Our target was a Rieske protein from an Actinomycetota bacterium, a member of a family known for carrying a [2Fe-2S] cluster. The sequence we used may be just one domain of it.

The target: MTYVLGGLADFPLDKATSVKAGGTSYVVVRSSEAPDDVCVVVNKCPHAGLSLTKGPRGEYADGVITCPWHNSRFDVCTGENLDWTPGVAGIAVPRWSRKLIAMGKSPAPLEVVAVTIEDGKVVIDP

The site was mostly loops, with a short helical stretch and the edge of some strands. Our binder was a miniprotein of 66 residues that laid two helices across it.

The starting design: GKEMEEFEKYIKRLIKNIMENFLFWIENYDPDDEDDVEELSQVIKITRHQFKVVKIDILVFLKKNQ

The binder's first helix ran past the target's I91, A89 and V88 toward R57 and K54. Its second helix began near the target's K20, crossed L50 and W69, and ended beside L100 and W96. Each variant was built on the best design so far, which I'll call the incumbent, and compared with it. All the structures and binding outcomes here were computer predictions, and none was measured.

We began with F7R in the first helix and V43I and K64N in the second. Owing to these mutations, the modelled complex weakened. Position 7 made no lasting contact before or after, and position 64 gave up only a faint touch on the target's W96. The larger I43 kept the target's W69 and reached L50 as well. Farther off, the binder's N28 lost its backbone hydrogen bond to the target's K54, but the contacts did not single out a cause.

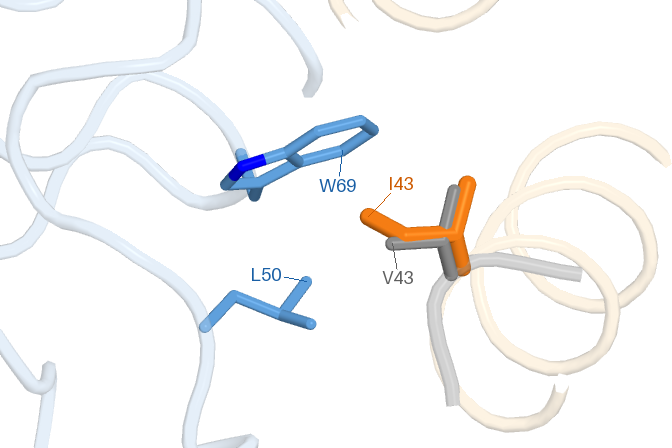
V43I beside the target's L50 and W69, with the old side chain in gray, the new one in orange and target residues in blue. Throughout, dashed lines are the polar contacts of just the one model drawn; the discussion ignores those that don't recur across predictions.

Introducing N17D and E20M in the first helix, with I56R in the second, lowered predicted binding. The binder's N17 had hydrogen-bonded to the target's R57 and to the backbone of A89. Aspartate formed a salt bridge with that arginine but let go of A89, plausibly because it has no amide to donate a hydrogen bond. Meanwhile, M20 traded glutamate's salt bridge with the same arginine for contact with the target's P56, and the binder's R56 still lay against the target's L100. The new salt bridge apparently did not cover the losses.

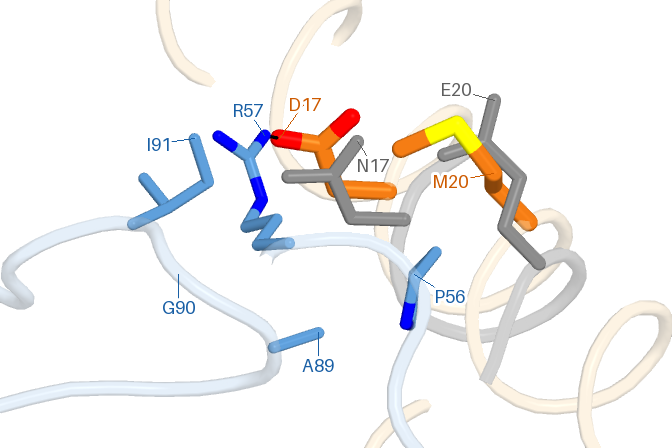
N17D and E20M, with the target's P56, R57, A89, G90 and I91.

The next change was F24Y and W25I in the first helix, with Q50P in the second. The predicted effect was a far looser hold on the target. Tyrosine kept phenylalanine's contacts, while I25 retained the target's W69 but lost K54. The binder's Q50 had hydrogen-bonded to the target's H70 and the backbone of W69, and had rested on V88. Proline kept only a contact with W69. Since proline also strains a helix, it was my main suspect, though it was never tested alone.

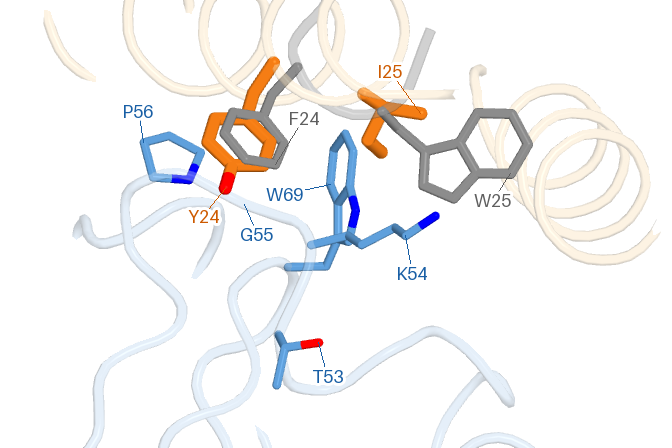
F24Y and W25I, with the target's T53, K54, G55, P56 and W69.

After D33A, in the loop between the helices, the binder showed about the same computed affinity as the incumbent. The aspartate's salt bridge with the target's K20 dwindled to a glancing contact. That bridge seemed dispensable, perhaps because the binder's D35 paired with the same lysine.

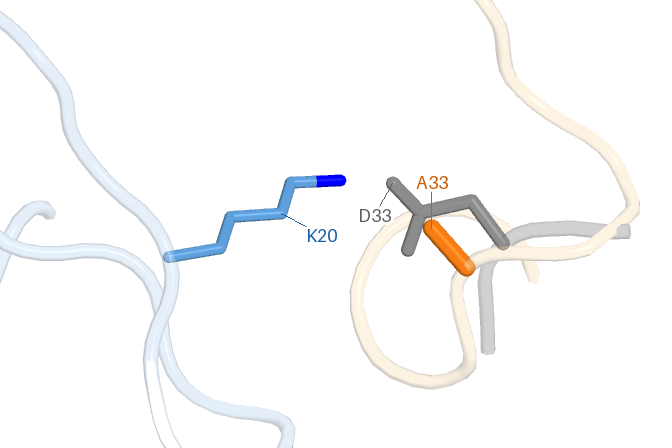
D33A beside the target's K20.

With L14A and I18V in the first helix and K64E in the second, the predicted complex weakened. The binder's L14 had covered the target's V88 and I91, and I18 had also pressed on V88. Their smaller replacements only grazed this patch, and E64 made no lasting contact. Shorter side chains bury less hydrophobic surface, which was the likely cost, although the binder also lost hydrogen bonds to the target's S51 and W96.

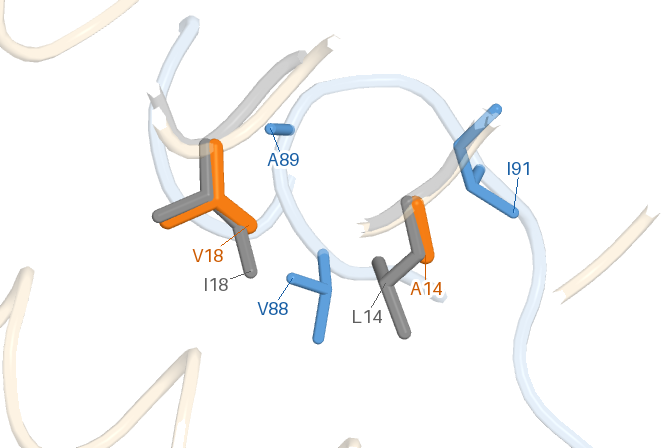
L14A and I18V, with the target's V88, A89 and I91.

Introducing F24Y on its own left predicted binding intact. Either ring lay from the first helix across the target's K54, G55 and P56, and the hydroxyl added no hydrogen bond. So tyrosine was unlikely to explain the earlier large loss that came with W25I and Q50P.

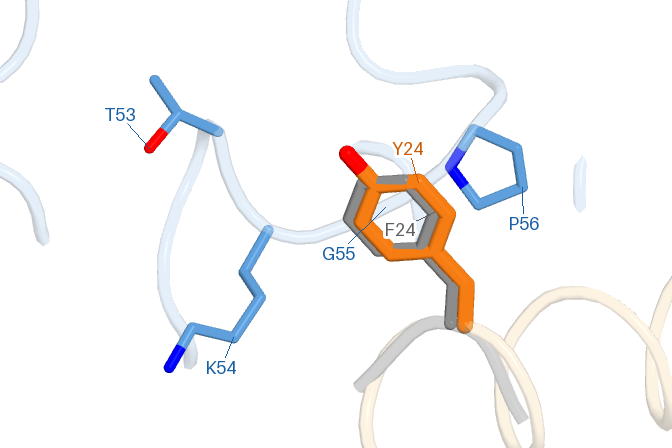
F24Y against the target's T53, K54, G55 and P56.

Then came L14K and N21D in the first helix and E39D in the second, and the modelled hold became far looser. K14 kept the target's I91 but lost V88. The binder's N21 had nestled among the target's P56, W69 and A89, hydrogen-bonding to the backbone of P68. Aspartate kept only P56 of these and turned to a salt bridge with the target's R57. The shorter D39 stayed on the target's L50 but lost its bond to the S51 backbone. Once again a new salt bridge came with a poorer result, and I suspect charge suited neither the hydrophobic patch nor the backbone partner.

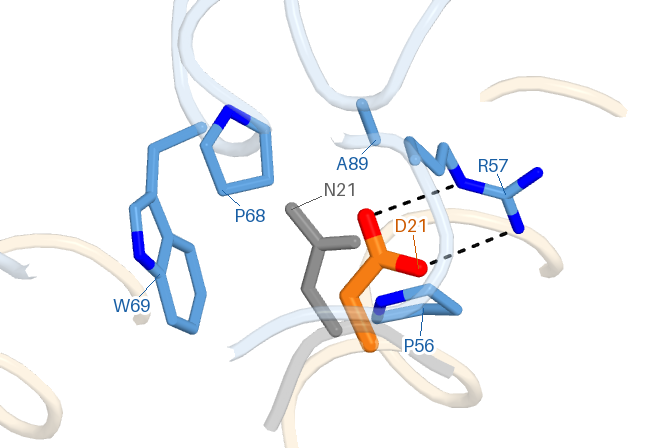
N21D, with the target's P56, R57, P68, W69 and A89.

After V60L, late in the second helix, predicted affinity was on a par with the incumbent's. Valine and leucine both leaned on the target's W96, and the extra carbon found no new partner.

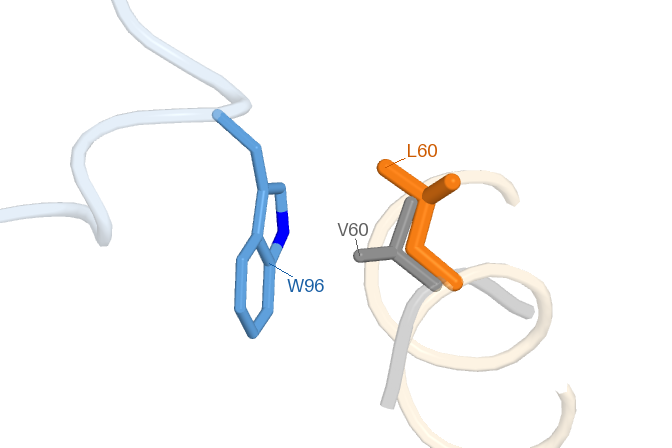
V60L beside the target's W96.

Owing to D35L, at the start of the second helix, the modelled complex strengthened. Aspartate had offered a salt bridge to the target's K20. Leucine instead settled against K20, G23, T24 and S25, even as the binder's E39 lost its bond to the target's S51 backbone. A lysine has a long hydrocarbon stem as well as a charge, and broader contact with it and the neighbouring strand seemed worth more than the bridge alone. This variant became the incumbent.

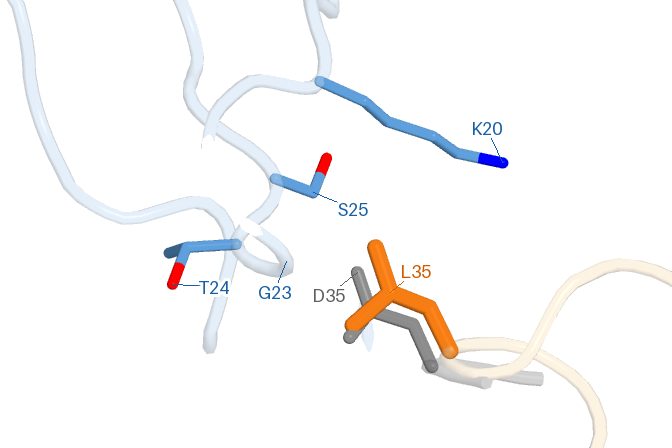
D35L, with the target's K20, G23, T24 and S25.

Introducing W25F in the first helix, with E39Q and Q42M in the second, reduced computed binding. The smaller ring of F25 kept the target's K54 but lost W69. Q39 stayed on the target's L50 and gained a bond to the G49 backbone. M42 lay against the target's A48 and L50, but could not make glutamine's hydrogen bond to the A48 backbone. That bond may have mattered, though the mutations could not be separated.

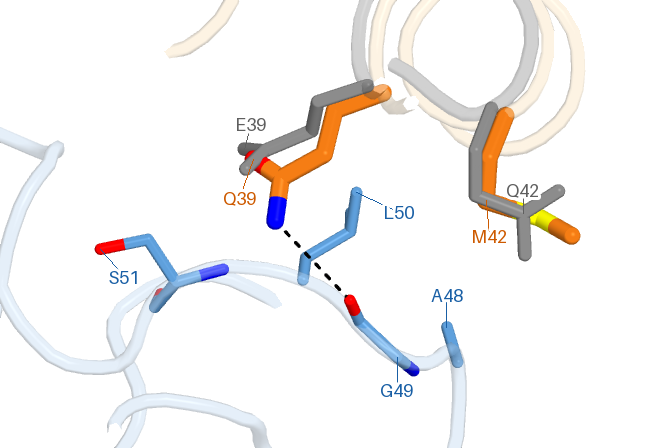
E39Q and Q42M, with the target's A48, G49, L50 and S51.

Next we had F22H in the first helix, Y29F in the loop and V60S in the second helix. The predicted grip loosened. H22 actually made fuller contact with the target's W69, F29 lost only a faint touch on K54, and S60 still met W96. The contacts did not explain the loss, although a small polar serine is generally a poorer partner for tryptophan than valine is.

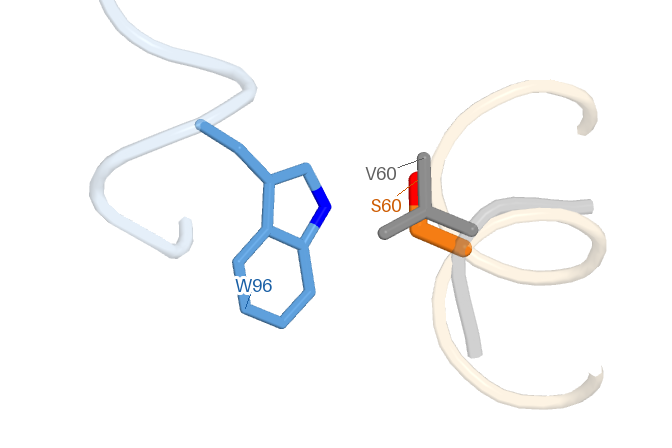
V60S beside the target's W96.

After F24Y, now on the leucine-bearing incumbent, the binder again showed parity in predicted affinity. The ring covered the target's K54, G55 and P56 as before, suggesting that it was the ring that counted.

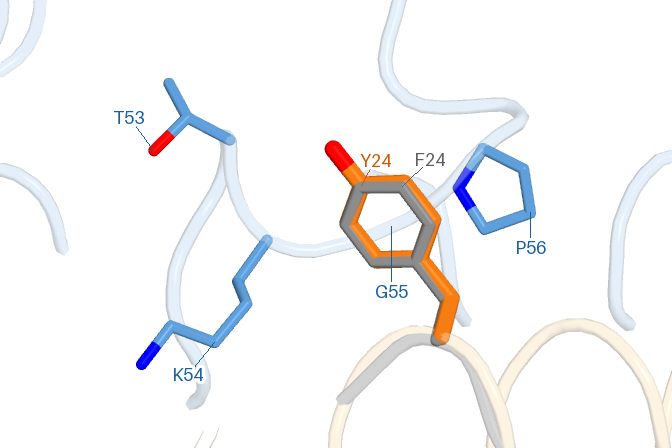
F24Y, with the target's T53, K54, G55 and P56.

With R48F in the second helix, the modelled complex stayed much as it was. Neither side chain made lasting contact with the target, so even this drastic change of chemistry had little to act on.

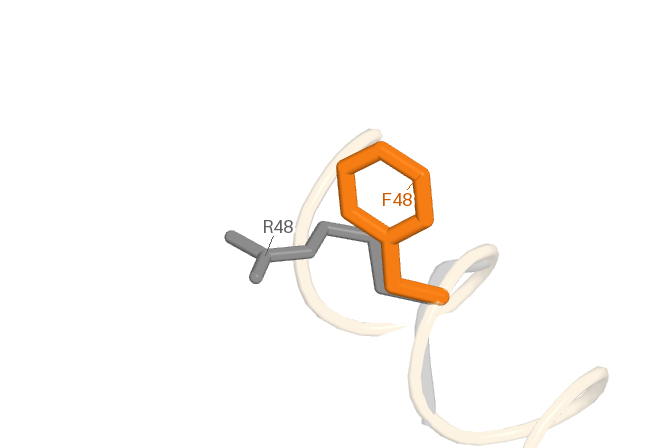
R48F, with no target residue close enough to be drawn.

Introducing N28W, at the end of the first helix, left expected binding about the same. The backbone hydrogen bond to the target's K54 survived, but tryptophan did not reproduce asparagine's packing against that lysine. The binder's E39 regained its bond to the target's S51, and the added bulk brought no clear benefit.

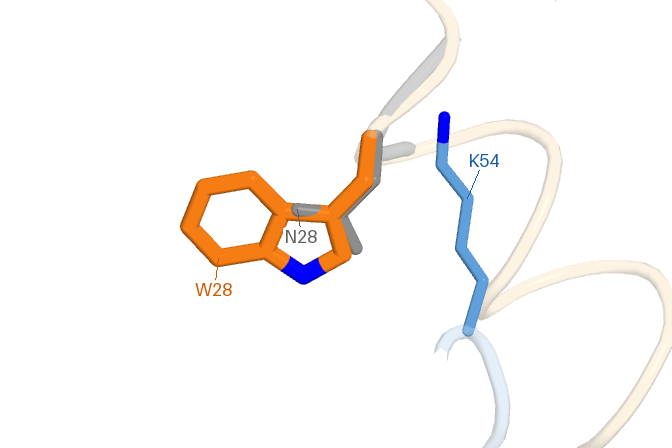
N28W beside the target's K54.

The following change combined F24Y in the first helix with L35E and D57F in the second. The computed hold on the target was tighter. Y24 kept its familiar contacts. E35 restored the salt bridge to the target's K20, stayed against T24 and hydrogen-bonded to the backbone of S25. Like leucine, it reached a strand that aspartate had not engaged.

At binder position 57, aspartate had hydrogen-bonded to the target's W96 and S97. Phenylalanine gave up those bonds and spread over V93, P94, W96 and S97, a largely nonpolar surface well suited to a ring. Since F24Y had been neutral alone, the gain probably came from L35E, D57F or both. All three mutations went into the new incumbent.

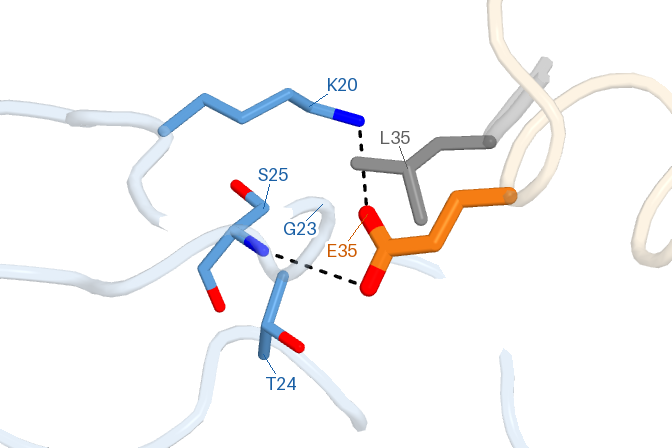
L35E, with the target's K20, G23, T24 and S25.

After E20Q, F22Y and W25F, all in the first helix, predicted affinity roughly matched the incumbent's. Q20 replaced the salt bridge to the target's R57 with a hydrogen bond, and Y22 only brushed W69, as phenylalanine had. F25 lost tryptophan's contacts with the target's K54 and W69. The binder's N21 also took over from N17 in hydrogen-bonding to the target's R57. In this setting, neither the charge at binder position 20 nor the tryptophan at 25 appeared essential.

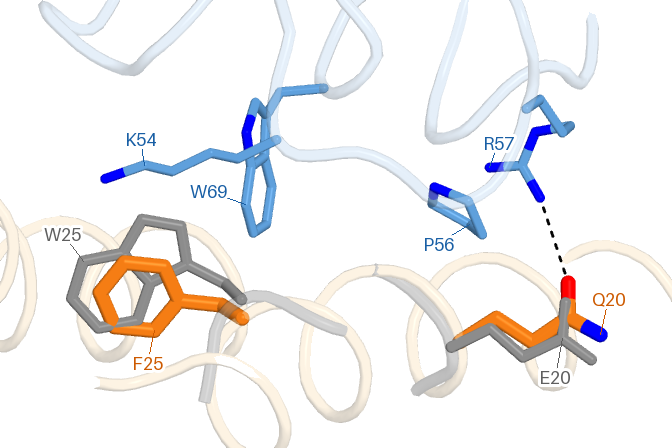
E20Q and W25F, with the target's K54, P56, R57 and W69.

The best design overall was therefore the one that brought in F24Y, L35E and D57F. Relative to the start it carried F24Y, D35E and D57F, and it was predicted to bind far better, with a confidently modelled interface.

Its sequence: GKEMEEFEKYIKRLIKNIMENFLYWIENYDPDDEEDVEELSQVIKITRHQFKVVKIFILVFLKKNQ

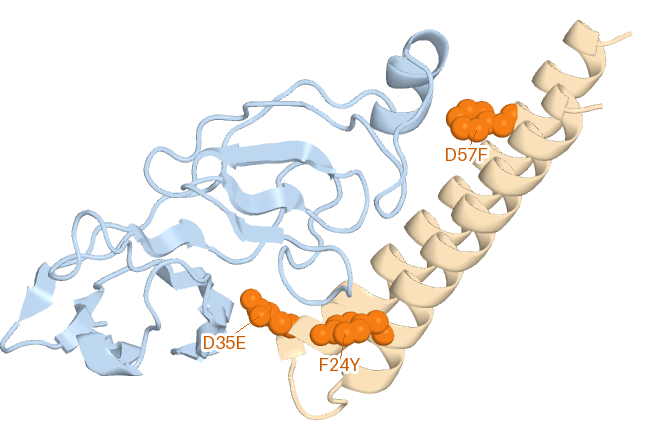
The whole final complex, with the target in pale blue, the binder in pale orange and the side chains that differ from the start as orange spheres.

So what did this target want? The predictions favored full-sized hydrophobic side chains at binder positions 14 and 18, over the target's V88 and I91. They favored neutral amides at binder positions 17, 21, 42 and 50, which bonded to the target's backbone at A89, P68, A48 and W69. Those lessons came from grouped mutations, so they remained inferences. Either phenylalanine or tyrosine served at binder position 24, and valine or leucine at 60.

The predicted gains came with broader contact at the ends of the site. Binder position 35 did well with a side chain that reached the target's T24 and S25, as leucine and glutamate did, and the best design placed an aromatic ring from position 57 beside the target's P94 and W96. The predictions argued against shrinking or charging the hydrophobic contacts, putting proline in the second helix, and trading backbone hydrogen bonds for a salt bridge to the target's R57.